Designing a nanobody against a DUF2384 domain-containing protein

Exposed aromatic rings and prolines offer a binder nonpolar surface to bury, but nearby charged and amide groups need partners to replace any water they lose. This site on a DUF2384 domain-containing protein from an Actinomycetes bacterium poses both problems at once. All structures and binding effects described here are inferred by computation, not measured.

Target sequence: MTYEDNLNGRIESERIDRLAEWLEATIGPRLTAMATATTAIEVGRIAHGKEDPPDELERRLRNLYAVVRLLTQRDRTDTPNEWLMAPNPELQNRTPVEALREGESPAPVWFAASPTF

Starting nanobody (VHH): EVQLVESGGGLVQPGGSLRLSCAASGFTLDNYFDAWFRQAPGKEREGVSGILSSNGRTYYADSVKGRFTISSDNAKNTVYLQMNSLRPEDTAVYYCARIPADFTVPGNEDDIGYWGKGTLVTVSS

Here is the predicted structure of the unmutated complex.
Amino acid sequence: MTYEDNLNGRIESERIDRLAEWLEATIGPRLTAMATATTAIEVGRIAHGKEDPPDELERRLRNLYAVVRLLTQRDRTDTPNEWLMAPNPELQNRTPVEALREGESPAPVWFAASPTF
Amino acid sequence: EVQLVESGGGLVQPGGSLRLSCAASGFTLDNYFDAWFRQAPGKEREGVSGILSSNGRTYYADSVKGRFTISSDNAKNTVYLQMNSLRPEDTAVYYCARIPADFTVPGNEDDIGYWGKGTLVTVSS
Repeated sequence: MTYEDNLNGRIESERIDRLAEWLEATIGPRLTAMATATTAIEVGRIAHGKEDPPDELERRLRNLYAVVRLLTQRDRTDTPNEWLMAPNPELQNRTPVEALREGESPAPVWFAASPTF
Repeated sequence: EVQLVESGGGLVQPGGSLRLSCAASGFTLDNYFDAWFRQAPGKEREGVSGILSSNGRTYYADSVKGRFTISSDNAKNTVYLQMNSLRPEDTAVYYCARIPADFTVPGNEDDIGYWGKGTLVTVSS
């Protein structure tokens, strides 16, 4: 059973190590760390089950996961990494990475990730 | 019981205006993002506008900037979308959603937040 098969199966609280592993595989450890205000080493340790994240980092990882899942499930012409790094007019010209790192809520970023057709 | 009820849709000529309302009840969330989405026939649902409860910051899709205005009335627990200068391409079912300011895992879009049943807006001459 693949990691993605489990995501469609109504897993109401995905394990944080599997979530971090998926993020690393999908957008890479460096961008994951940037968007969650941590280090690539710490992301890696969480993804390998070597470390439990602090509550705030877990929140940030789960919020990033929701955004990236949306980006991978939509019919888009850009990659998740391209979108996450580009200034976004709907986010007052911040990049989605900047907004996630600075913002109190991922919801505006998730909203901006919704397709426009 | 949690409910979102949209109203204010209808038929309007190009260049006209409509005001959509979304009345929320049964919620206990302290922080949320209220948003309007729309879905035209044969198209994917898209975000239109949102407002973050914690600071009142508003967000707009490029296609509606300058024409649509989102606002909230906390006393009535209601969110509004004022739609001006309407165009035929604005024709869609409009849904309001209340998204927790923090969320865990989406299975798909239907798994995040609470959604109304929608109100139809038709812009036709």

Numbering runs sequentially along each chain, without an antibody scheme. At the start, binder F33, A35 and F37 surround target F111, while binder I99, F103 and I112 meet target W110. Binder D102 forms a salt bridge with target R59. Each candidate carries mutations in the nanobody and is compared with the parent sequence, the best design up to that point.

1. With G to D at position 50 and E to S at position 109, the candidate ranks far worse. In the parent, G50 in CDR2 grazes target F111, and E109 in CDR3 skims target L70, R74 and W110. No reliable complex is predicted. A carboxylate beside the phenyl ring may be costly, but the two mutations cannot be separated.

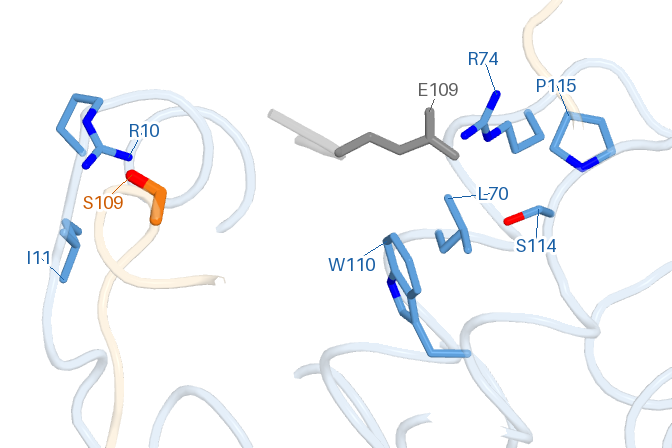
E to S at position 109, overlaid on the parent's pose near target L70, R74 and W110, with the old side chain gray, the new orange and the target blue. Dashes in these pictures mark polar contacts in a single prediction; the text counts only contacts that most of the models share.

2. L to F at position 52 lowers predicted affinity. This CDR2 side chain rests against target S105 both before and after, so the contacts do not explain the loss.

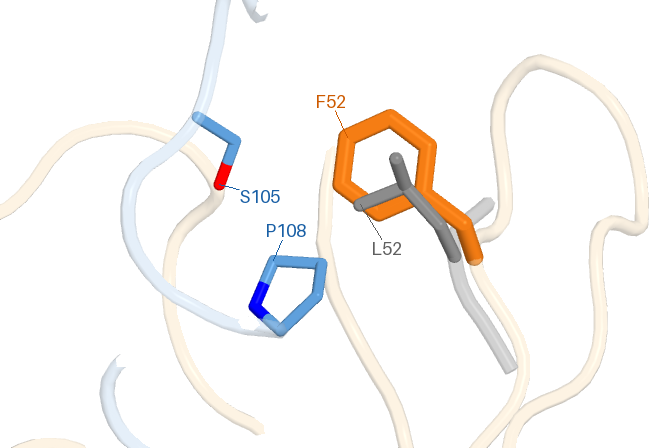
L to F at position 52, with target S105 and P108.

3. R to N at position 57 and Y to G at position 59 together rank far worse. In the parent's CDR2, R57 lies near the similarly charged target R94, and Y59 covers target P108. The candidate cannot be placed with confidence. Losing the ring against proline plausibly outweighs any relief of repulsion, though either mutation could be responsible.

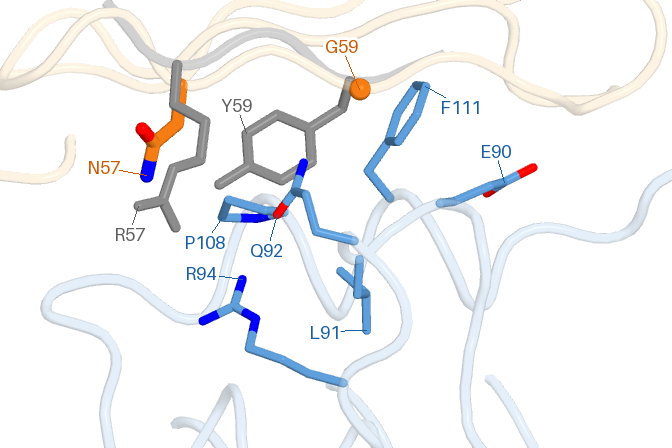
Y to G at position 59 and R to N at position 57, overlaid on the parent's pose near target R94 and P108.

4. I to T at position 112 leaves predicted affinity about unchanged. The nanobody shifts, and this CDR3 residue trades target W110 for target N8. The backbone of binder T58 gains a hydrogen bond to target Q92, and binder R45 moves away from target R74. These changes may offset one another, and the parent sequence stays.

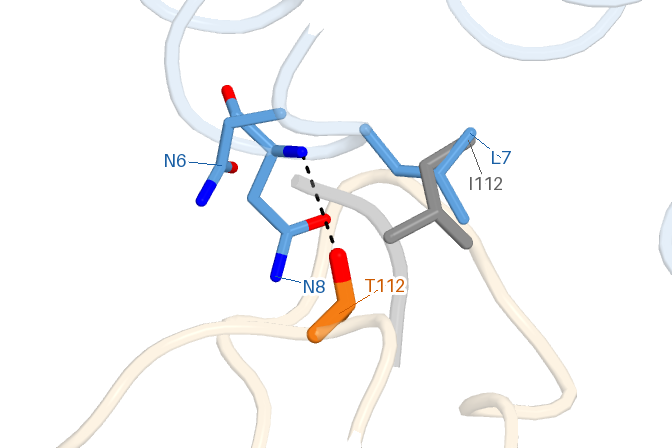
I to T at position 112 near target L7 and N8, with the parent overlaid on the new pose.

5. F to W at position 33 ranks far worse. The CDR1 phenyl ring fits against target A107, P108 and F111, whereas tryptophan yields no dependable binding geometry. The indole may be too large for this space.

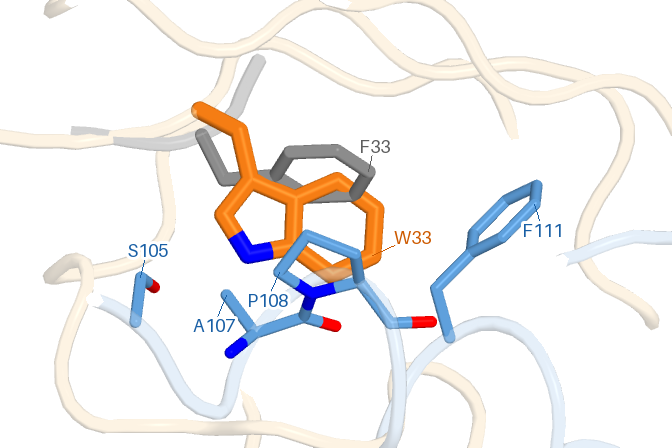
F to W at position 33, overlaid on the parent's pose beside target A107, P108 and F111.

6. After I to K at position 99, predicted affinity falls. Either side chain reaches from CDR3 to target W110, but lysine probably pays a price for bringing a charge into nonpolar surroundings.

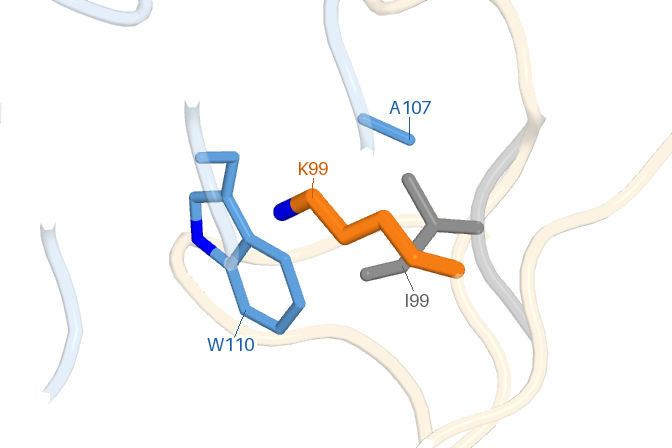
I to K at position 99, with target A107 and W110.

7. D to S at position 30, combined with E to Y at position 109, ranks better. Position 30 in CDR1 has no lasting target contact in either form. Where glutamate only skims the surface, Y109 lies against target S13, Y65 and A66. Binder D110 also gains a hydrogen bond to target Q73, and binder R45 no longer sits close to target R74. The contacts point to tyrosine, although this pair does not isolate it. Both mutations enter the parent sequence.

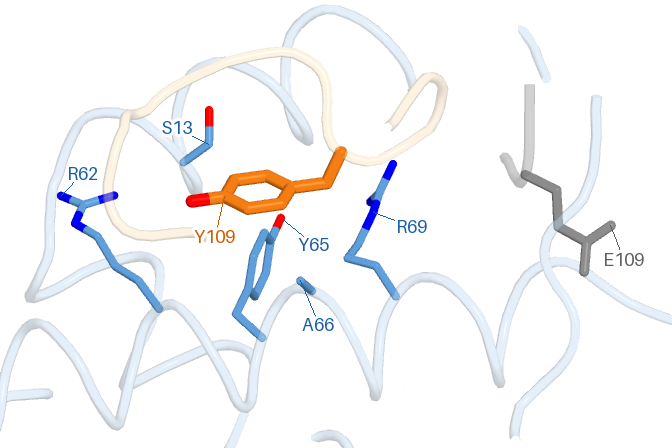
E to Y at position 109 near target S13, Y65 and A66, with the earlier binder overlaid on the new pose.

8. L to F at position 52, now in the updated parent, ranks far worse. The ring keeps target S105 and reaches target P108, while binder F103 loses target A107. Extra bulk here may disturb the seating of CDR3, so an added contact need not be a gain.

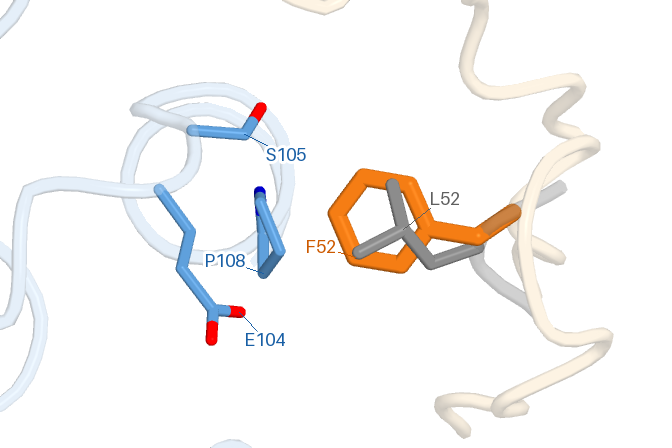
L to F at position 52, with target E104, S105 and P108.

9. With G to Y at position 50 and R to N at position 57, predicted affinity falls sharply. Y50 presses against target P108 and F111, and the nanobody shifts. Binder F33 gains target W110, but it and binder Y59 lose target P108, and binder L52 loses target S105. The tyrosine seems to displace its neighbours. However, N57 also gives up the salt bridge that arginine makes to target E104 in this parent, so the cause may be shared.

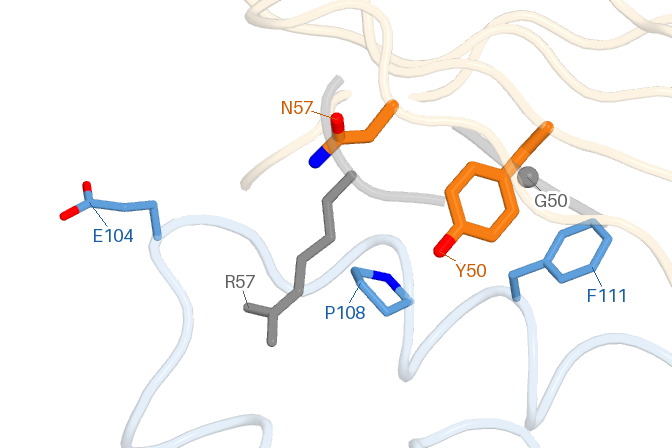
G to Y at position 50 and R to N at position 57, with target E104, P108 and F111.

10. P to I at position 106 and Y to E at position 109 give a candidate that ranks worse. Position 106 in CDR3 stays in marginal contact with target S13, E14 and R62. E109 gives up the tyrosine's packing and merely brushes target R69. Binder D110 loses its bond to target Q73, although binder F37 gains target W110. Removal of the ring is the likelier cause.

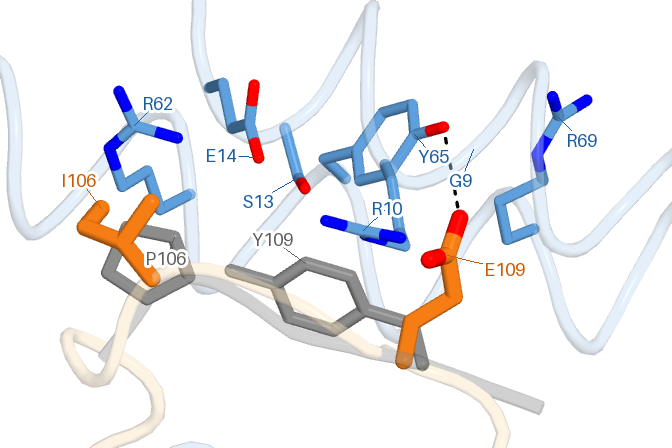
Y to E at position 109 and P to I at position 106, with target S13, R62, Y65 and R69.

11. F to S at position 33 brings a steep fall in predicted affinity. No trustworthy complex emerges, presumably because serine is too small and polar to cover target A107, P108 and F111. Together with the tryptophan result, this suggests a narrow tolerance for size and shape.

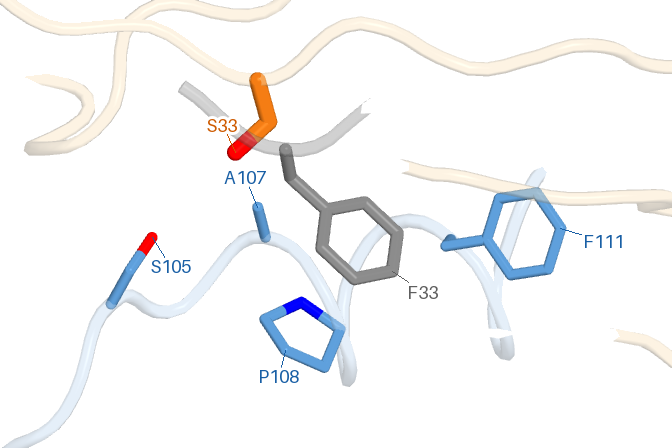
F to S at position 33, with target A107, P108 and F111.

12. Y to N at position 109 ranks worse. Packing against target S13, Y65 and A66 gives way to a glancing contact with target N8, and binder D110 again loses target Q73. Binder T104 moves from target R59 to R62, and binder E44 gains target T116. This single mutation shows that tyrosine contributes, probably through its broad ring and by positioning its neighbour.

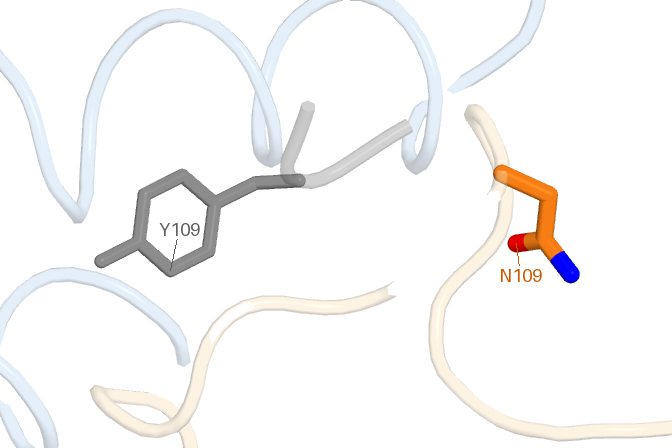
Y to N at position 109, with the parent overlaid on the new pose and no target residue near enough to draw.

13. Pairing G to H at position 50 with Y to F at position 109 ranks far worse. The candidate has no reliable placement, so new contacts cannot be read. Phenylalanine keeps the ring at 109, which casts suspicion on histidine crowding target F111, but a role for the lost hydroxyl remains possible.

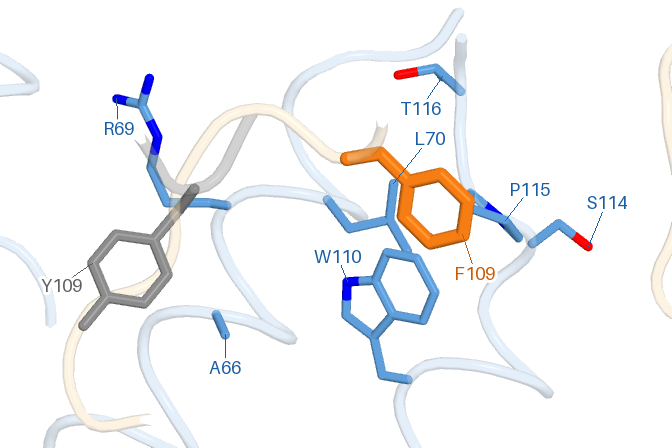
Y to F at position 109, overlaid on the parent's pose near target A66, R69 and W110.

14. With F to W at position 33 and Y to F at position 59, predicted affinity falls a long way. No convincing complex is modelled. Phenylalanine cannot make the hydrogen bond from binder Y59 to target E104, but W33 alone is very damaging in candidate 5 and could account for the result.

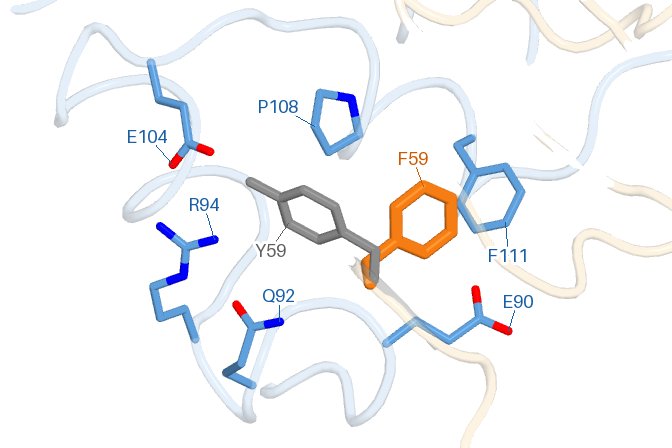
Y to F at position 59, overlaid on the parent's pose near target Q92, E104 and P108.

15. After P to S at position 106, predicted affinity rises. Proline only brushes target S13, E14 and R62, and serine holds no persistent contact. The gains lie elsewhere in CDR3: binder I99 meets target A107, binder F103 meets target I11, and binder T104 meets target R62. Releasing proline's backbone constraint may let the loop settle. This candidate becomes the parent sequence.

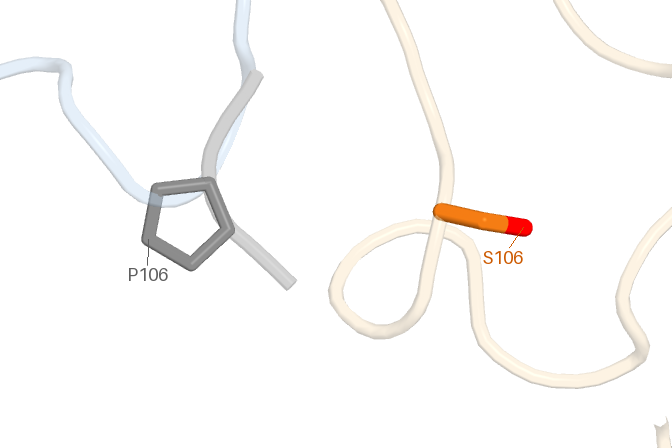
P to S at position 106, with the earlier binder overlaid on the new pose and no target residue near enough to draw.

16. D to R at position 111 ranks worse. The CDR3 aspartate has no stable target partner, and arginine just reaches target N6. Meanwhile binder F103 loses target I11, and binder Y109 loses its packing and backbone hydrogen bond with target G9. The longer, oppositely charged side chain may alter the loop's shape.

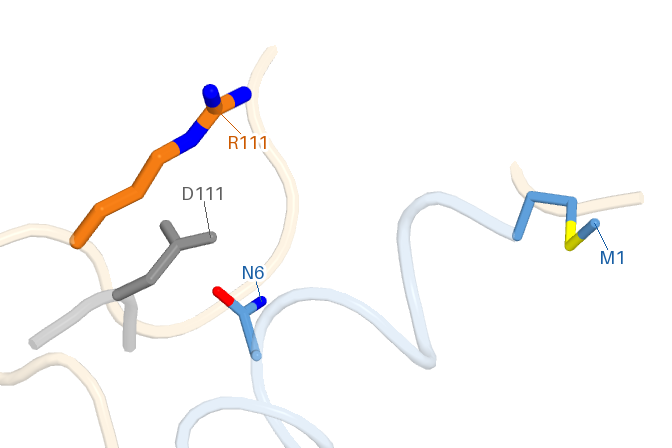
D to R at position 111, with target M1 and N6.

17. F to K at position 103 ranks far worse. The CDR3 phenylalanine nestles among target I11, N63, A66, P106, A107 and W110, with its backbone bonded to target N63. Lysine retains only a faint contact with target P106. The nanobody shifts, and binder D102 loses its salt bridge to target R59 and its hydrogen bond to target N63. The ring appears to anchor these polar interactions too.

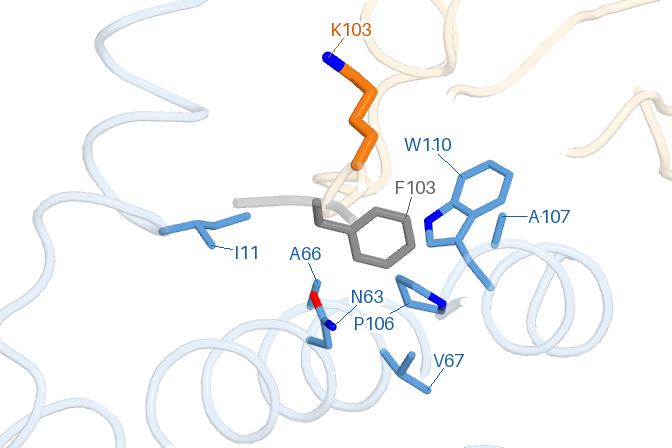
F to K at position 103, with target I11, N63, A66, P106 and W110.

The best design overall is candidate 15, which carries D to S at position 30, P to S at position 106 and E to Y at position 109. It ranks far better than the start, and its interface is predicted with confidence.

Final sequence: EVQLVESGGGLVQPGGSLRLSCAASGFTLSNYFDAWFRQAPGKEREGVSGILSSNGRTYYADSVKGRFTISSDNAKNTVYLQMNSLRPEDTAVYYCARIPADFTVSGNYDDIGYWGKGTLVTVSS

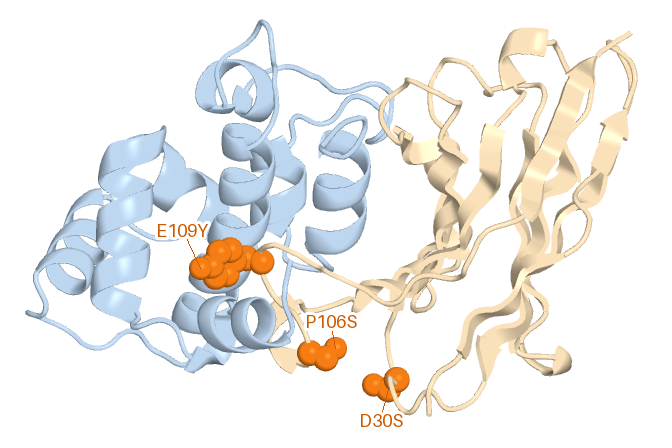
The whole final complex, with the target pale blue, the binder pale orange and side chains that differ from the start as orange spheres.

Against this target, the predictions favor a closely fitted nonpolar core. Phenylalanines at binder positions 33 and 103, supported by isoleucine at 99, cover the target's stretch from P106 to F111. Leucine is preferred to phenylalanine at 52, while position 112 tolerates threonine. Binder G50, R57 and Y59 look worth keeping, although the evidence comes only from paired mutations.

Around that core, the predictions favor tyrosine at binder position 109, lying against target G9, I11, Y65 and R69, and serine over proline at 106. In the final model, binder D102 and D110 supply acidic partners for target R59 and R69. The changes to avoid are lysine at 99 or 103, arginine at 111, a much larger or smaller residue at 33, loss of the ring at 109 and, probably, added bulk at 50.